# A Helical Minibinder Against a Pseudomonas Glutathione S-Transferase

The starting design is a 70-residue minibinder that lays its second and third helices against a largely helical surface of a Pseudomonas glutathione S-transferase. Every structure and effect described here comes from computation rather than measurement.

Target sequence: MDQWIDWQATDLNKSWGYAFMSLVRHSVAHQDPDALAAGCRQWNRHMEILDRQLDATGAYVSGSEFSLADIPIGLSVNRWFETPLSHPDFPAVKAYYERLSERPGYRLHGRNGTP

Starting binder sequence: MDIDEALNEFDKELKKFQKSIDPKDKHKKLIKFIVDFYRKIEFREKFSKDDRKLIEEYFYRLFKIVYDQF

Predicted complex (target, then binder):
């Protein structure tokens, strides 16, 4: 649990910064094409790490049971799907997104149509 | 413990904490503050099914508020 909360708060959150600022916030400071391409690649590398972990557990990020770690990671998953970058096929992440969508809190505050 | 009262008290504590921290470190410090509260609740008692649902919805709301501050 704690390692995935820390990973989300540091590594994952750092990976999406440039791409999110460019593609969602339309920041004039974030429009260098090479930096954007690199940012999207780094974000997708981190989502691949998450895909492998979710494939291994078959359920939630820390194992078979939902834990606190799934809350911030679920928000990060929604941001990734809602940001207009190229989305590789990560089937465990997609299944996780749909699994979380069965939870009322995620529907209300996580997967709510905004990145 | 009355979970509604505990969550309302934490809302007040979180607002005070947020005003006291450097904006540069705000996101990481807010996440840690919220995680620490969750662990205190989880260690104190086993909640009913309804209470767990209310707690989960509350923490989704809190993390979303913090996440949107990026």
């Amino acid at each position: 649990m704690d390692q995935w909360i820390d990973w989300q708060a540091t590594d994952l959150n750092k990976s999406w910064g440039y791409a999110f600022m460019s593609l969602v916030r339309h920041s004039v400071a974030h429009q260098d094409p090479d930096a954007l391409a690199a940012g999207c690649r780094q974000w997708n590398r981190h989502m691949e790490i998450l895909d492998r972990q979710l494939d291994a557990t078959g359920a939630y990020v820390s194992g078979s049971e939902f834990s606190l770690a799934d809350i911030p990671i679920g928000l990060s998953v929604n941001r990734w799907f809602e940001t207009p970058l190229s989305h590789p096929d990560f089937p465990a992440v997609k299944a996780y997104y749909e699994r979380l969508s069965e939870r009322p809190g995620y529907r209300l505050h996580g997967r709510n149509g905004t990145p | 413990m009355d979970i509604d009262e505990a969550l309302n008290e934490f809302d007040k504590e979180l607002k005070k904490f947020q005003k006291s921290i450097d904006p540069k470190d705000k996101h990481k410090k807010l996440i840690k503050f919220i995680v620490d509260f969750y662990r205190k609740i989880e260690f104190r008692e086993k909640f009913s099914k309804d209470d767990r649902k209310l707690i989960e919805e509350y923490f989704y709301r809190l993390f979303k508020i913090v996440y949107d501050q990026f």

From the binder's second helix, Val35 and Tyr38 rest on target Leu68, while Arg39 forms a salt bridge with target Asp2. The third helix supplies most of the interface: Glu56 pairs with target Arg103, Tyr60 and Phe63 lie around target Ile71, and Tyr67 reaches target Trp16. Just beyond it, binder Phe70 meets target Asn13 and Trp16. Each candidate carries one binder mutation and is compared with the running best, initially this design.

## 1. Lys64Arg

Predicted engagement of the target by the Lys64Arg variant is essentially unchanged. Lys64, on the third helix, only grazes the target. Arginine lies against target Leu75 and His109 and hydrogen-bonds to Asn112, Thr114 and the nearby backbone. These added contacts bring no evident advantage, and lysine stays.

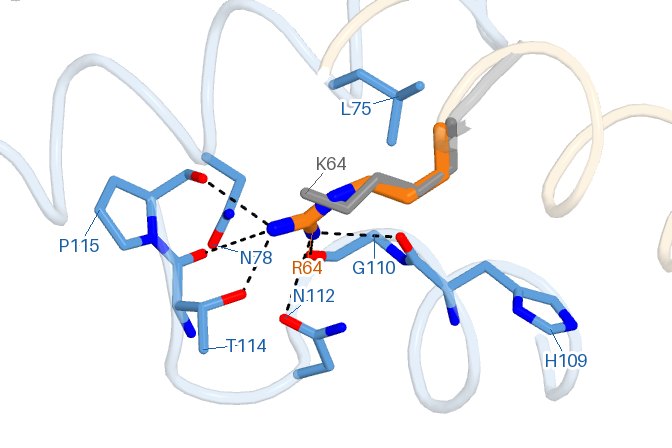
Lys64Arg near target Leu75, His109, Asn112 and Thr114, with the old side chain gray, the new one orange and target residues blue. Each close-up shows one of several predicted models, with close polar atoms joined by dashes; the discussion ignores those that don't recur across predictions.

## 2. Tyr67His

The likely effect of Tyr67His is that binding gets neither stronger nor weaker. Tyrosine touches target Trp16, Leu75 and Arg79 and hydrogen-bonds to Trp16 and Ser76. The smaller histidine gives up Trp16 and Ser76 but forms hydrogen bonds with Arg79. The exchange appears even, and the mutation is not retained.

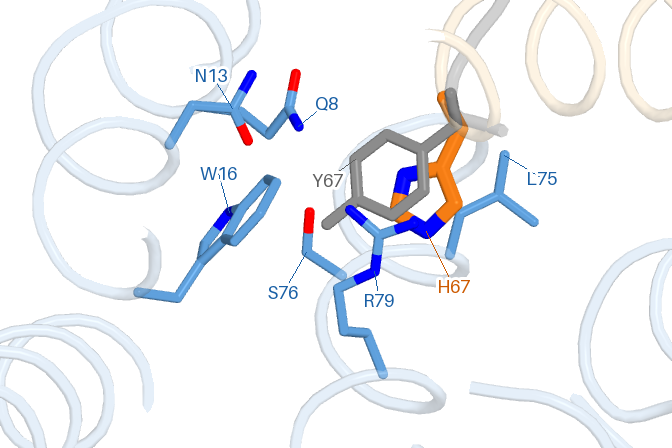
Tyr67His with target Trp16, Leu75, Ser76 and Arg79.

## 3. Tyr67Leu

For Tyr67Leu, predicted binding improves relative to the running best. Leucine sheds tyrosine's hydrogen bonds to target Trp16 and Ser76, yet still nestles against Trp16, Leu75 and Arg79 and gains a backbone hydrogen bond with Arg79. Binder Tyr60 and Lys64 now reach target Leu75, and binder Ile31 meets target Ala9. A compact nonpolar side chain may let the helices seat more closely. This candidate becomes the running best.

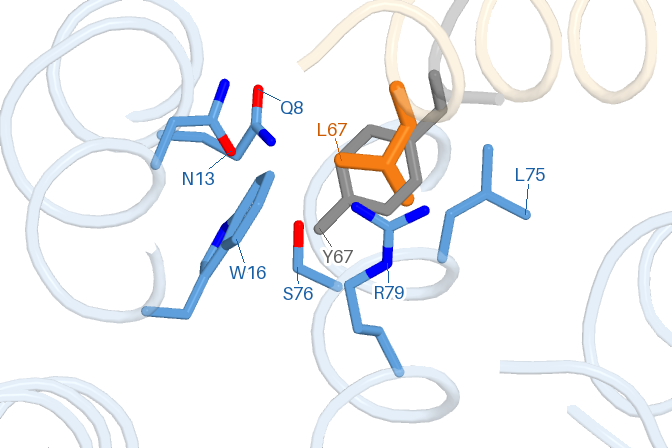
Tyr67Leu with target Trp16, Leu75, Ser76 and Arg79.

## 4. Glu56Val

Following Glu56Val, modelled binding is sharply reduced. Glu56, on the third helix, lies against target Phe66 and forms a salt bridge with Arg103. Valine is short and uncharged and cannot make that pair. The variant cannot be placed reliably on the target, so its contacts are unknown. Glutamate stays.

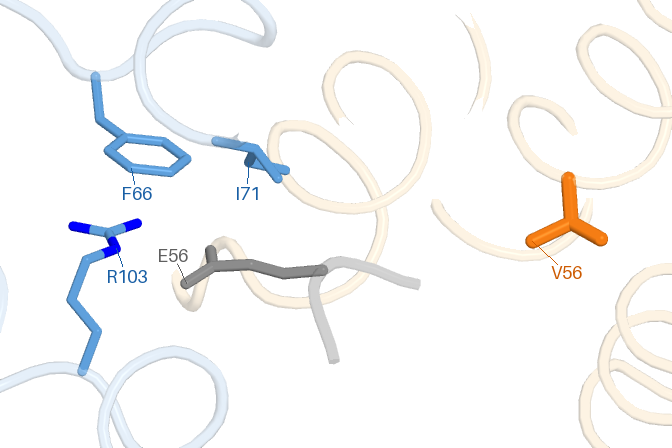
Glu56Val, laid onto the earlier design's pose, with target Phe66, Ile71 and Arg103.

## 5. Leu67Asp

With Leu67Asp, binding is expected to suffer. Aspartate hydrogen-bonds to target Gln8 but abandons leucine's contacts with Trp16, Leu75 and Arg79. Binder Ile31, Lys64 and Asp68 also lose contacts. Since tyrosine, histidine and leucine all reach target Leu75 and Arg79, a short, charged side chain seems ill suited to covering this patch. Leucine stays.

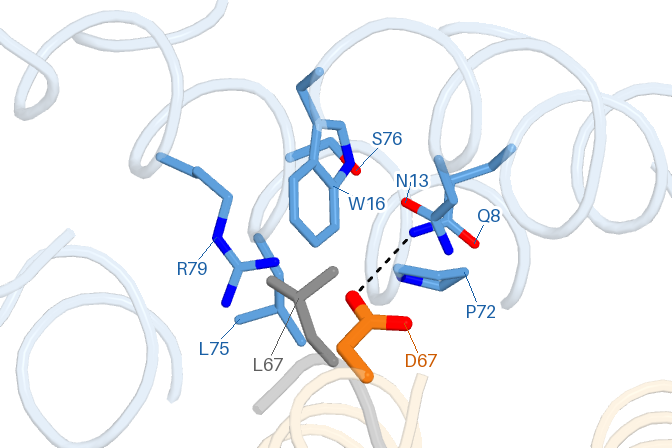
Leu67Asp with target Gln8, Trp16, Leu75 and Arg79.

## 6. Glu56Gln

Predicted engagement of the target by the Glu56Gln variant wanes steeply. Glutamine has nearly the shape of glutamate but lacks the charge that pairs with target Arg103. Again no dependable pose emerges, which suggests that size and hydrogen-bonding ability are not enough here. The mutation is discarded.

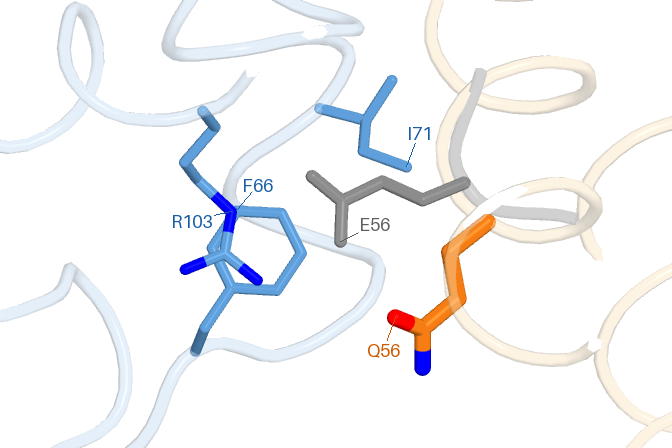
Glu56Gln, laid onto the earlier design's pose, with target Phe66, Ile71 and Arg103.

## 7. Tyr38Ile

The likely effect of Tyr38Ile is that binding gets weaker. Both side chains touch target Leu68 from the second helix, and binder Arg39 now touches it too, so the contacts do not explain the decline. The broad ring may simply cover the leucine better. Tyrosine stays.

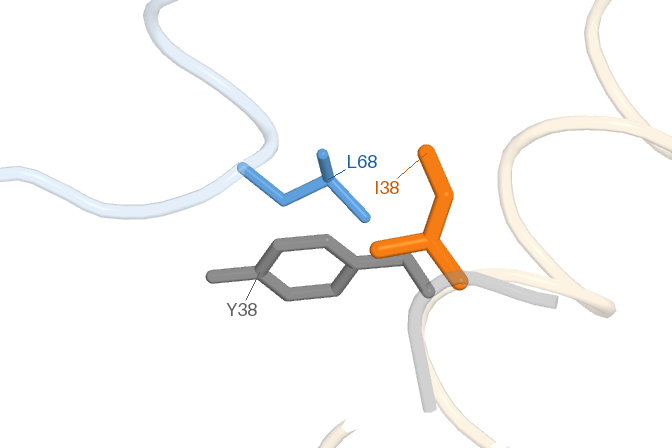
Tyr38Ile with target Leu68.

## 8. Tyr60Phe

For Tyr60Phe, computed binding improves on the running best. This third-helix ring keeps the same target neighbors: Phe66, Ile71, Leu75, Gly105, Tyr106 and His109. Binder Glu56 also settles against target Arg103, adding to its salt bridge. The tyrosine hydroxyl has no evident hydrogen-bond partner on the target, so removing it plausibly avoids the cost of burying a polar group in a largely nonpolar pocket. The mutation is carried forward.

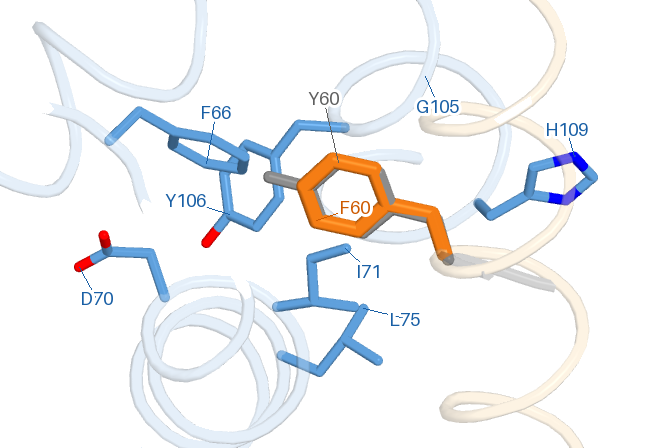
Tyr60Phe among target Phe66, Ile71, Leu75, Gly105, Tyr106 and His109.

## 9. Glu56Leu

Following Glu56Leu, predicted binding is greatly reduced. Leucine touches target Phe66 and Ile71 but leaves Arg103 without its salt bridge. Binder Phe63 also loses target Leu68, and binder Lys64 loses target Leu75. Nonpolar contact apparently cannot replace the charge pair, and glutamate stays.

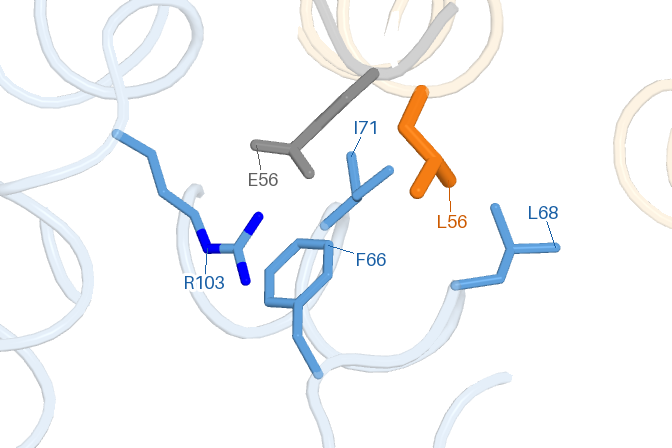
Glu56Leu with target Phe66, Ile71 and Arg103.

## 10. Phe59Ile

With Phe59Ile, modelled binding is about the same. Phe59, on the third helix, merely brushes target Ile71, whereas isoleucine sits firmly against it. Binder Glu57 gains target Pro104, but binder Phe63 loses target Leu68 and Glu56 fits less closely against target Arg103. Gains and losses seem to cancel, and the running best stands.

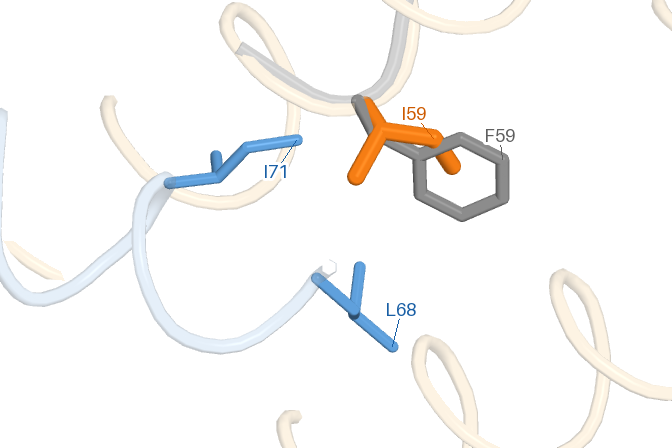
Phe59Ile with target Leu68 and Ile71.

## 11. Phe63Asp

Computed engagement of the target by the Phe63Asp variant falls steeply. The phenylalanine, on the third helix, covers target Leu68, Ile71 and Pro72, while aspartate reaches only Pro72 and Leu75. Binder Phe60 also loses target His109, and new contacts from binder Phe59 and Lys64 do not compensate. Placing a carboxylate against this hydrophobic surface probably costs hydration without offering a charge partner. Phenylalanine stays.

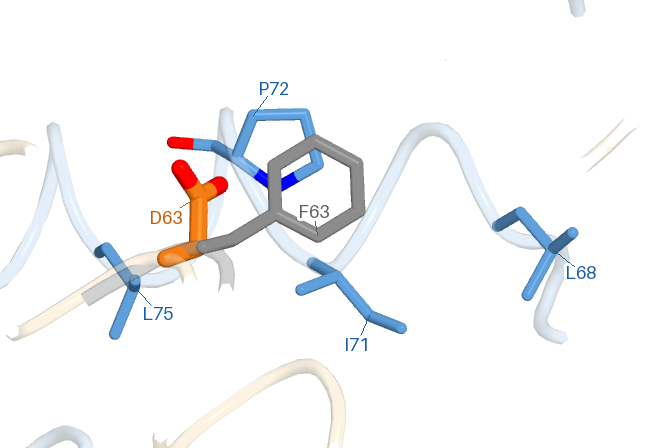
Phe63Asp with target Leu68, Ile71, Pro72 and Leu75.

## 12. Phe59Val

The likely effect of Phe59Val is little change in binding. Like isoleucine, valine makes firmer contact with target Ile71 while binder Phe63 loses target Leu68. The position seems to accept nonpolar side chains of quite different sizes. The mutation is not retained.

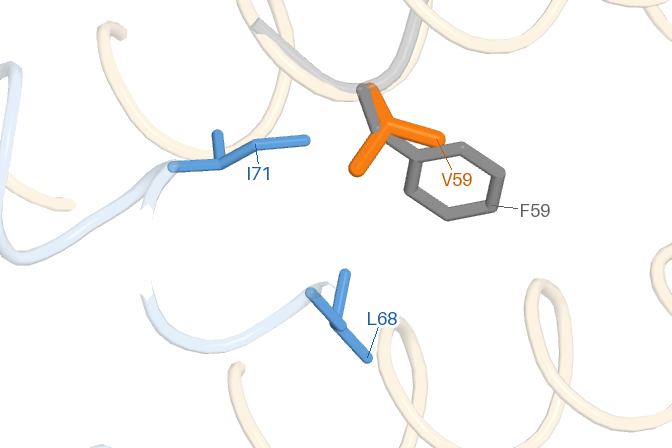
Phe59Val with target Leu68 and Ile71.

## 13. Glu56Gln

For Glu56Gln, now made in the design carrying Phe60, predicted binding deteriorates severely. In place of glutamate's hold on target Phe66 and Arg103, glutamine finds no lasting contact. The binder shifts, and its Leu67 loses target Trp16 and Arg79. The salt bridge thus appears to help position the whole helix, and glutamate stays.

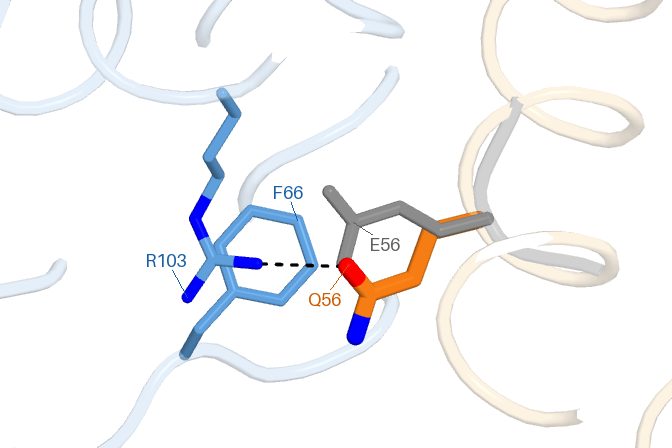
Glu56Gln with target Phe66 and Arg103.

## 14. Phe59Tyr

Following Phe59Tyr, modelled binding is reduced. Tyrosine only skims target Leu68 and Ile71, and binder Phe63 again loses target Leu68. Isoleucine and valine incur that same loss without penalty, so it cannot be the whole explanation. Tyrosine lacks their offsetting contact with Ile71, and its hydroxyl may be unwelcome here. Phenylalanine stays.

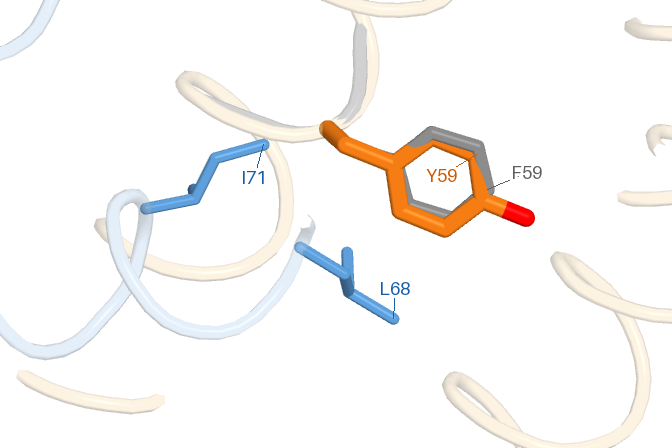
Phe59Tyr with target Leu68 and Ile71.

## 15. Glu57Tyr

With Glu57Tyr, binding is predicted to suffer. Glutamate lies along target Gly105 and Leu108 from the third helix. Tyrosine keeps Gly105 but trades Leu108 for Pro104, and binder Lys64 loses target Leu75. The bulky ring may disturb the seating of the helix. The mutation is discarded.

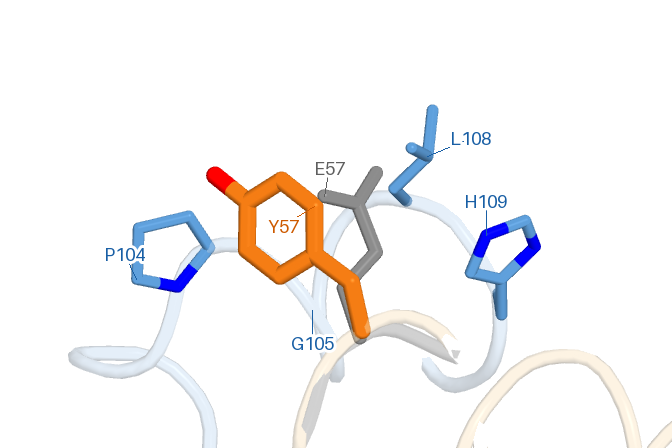
Glu57Tyr with target Pro104, Gly105 and Leu108.

## 16. Arg39Tyr

Predicted engagement of the target by the Arg39Tyr variant intensifies. In the running best, Arg39 makes only glancing contact with target Asp2, its salt-bridge partner at the start. Tyrosine instead lies against target Leu68, alongside binder Tyr38. Covering more of this leucine is probably worth more than a marginal charge pair. This candidate becomes the running best.

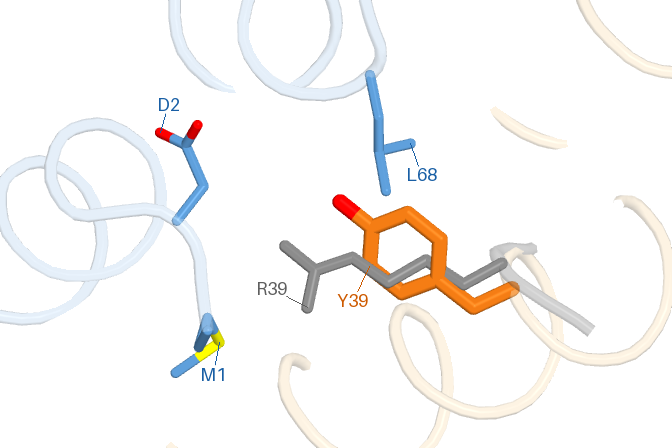
Arg39Tyr with target Met1, Asp2 and Leu68.

## 17. Ile31Asn

The likely effect of Ile31Asn is that binding gets weaker. Both residues touch target Ala9 from the second helix, so the contacts alone give no explanation. A polar amide is presumably a poorer partner for the alanine methyl group. Isoleucine stays.

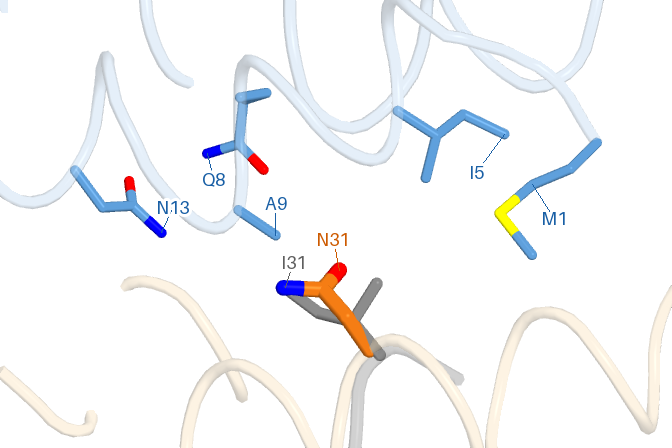
Ile31Asn with target Ile5, Gln8, Ala9 and Asn13.

## The resulting design

The best design overall combines Tyr67Leu, Tyr60Phe and Arg39Tyr. It is predicted to bind far better than the starting design, and its interface is modelled with confidence.

Final binder sequence: MDIDEALNEFDKELKKFQKSIDPKDKHKKLIKFIVDFYYKIEFREKFSKDDRKLIEEYFFRLFKIVLDQF

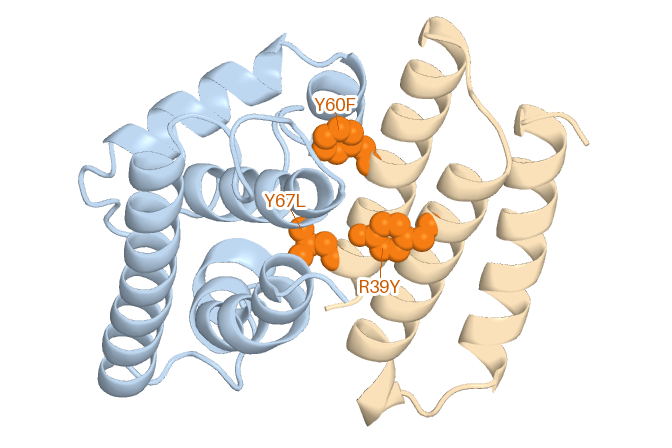
The final complex, with the target pale blue, the binder pale orange and the side chains that differ from the start as orange spheres.

## What this target wants from a binder

The predictions favor a hydrophobic core with a charged anchor. Binder position 56 calls for glutamate opposite target Arg103; valine, leucine and glutamine all fare far worse. Phenylalanine is preferred at 60, in the pocket lined by target Phe66, Ile71, Leu75 and Tyr106, and at 63, over target Leu68, Ile71 and Pro72. Leucine suits position 67, against target Trp16, Leu75 and Arg79.

On the second helix, the predictions favor tyrosines at 38 and 39 around target Leu68, and isoleucine at 31 against target Ala9. Binder position 59 accepts phenylalanine, isoleucine or valine, and 64 accepts lysine or arginine.

They argue against removing the charge at binder position 56, and against aspartate at 63 or 67, asparagine at 31, isoleucine at 38, and tyrosine at 57, 59 or 60. Additional hydrogen bonds alone do not ensure stronger predicted binding.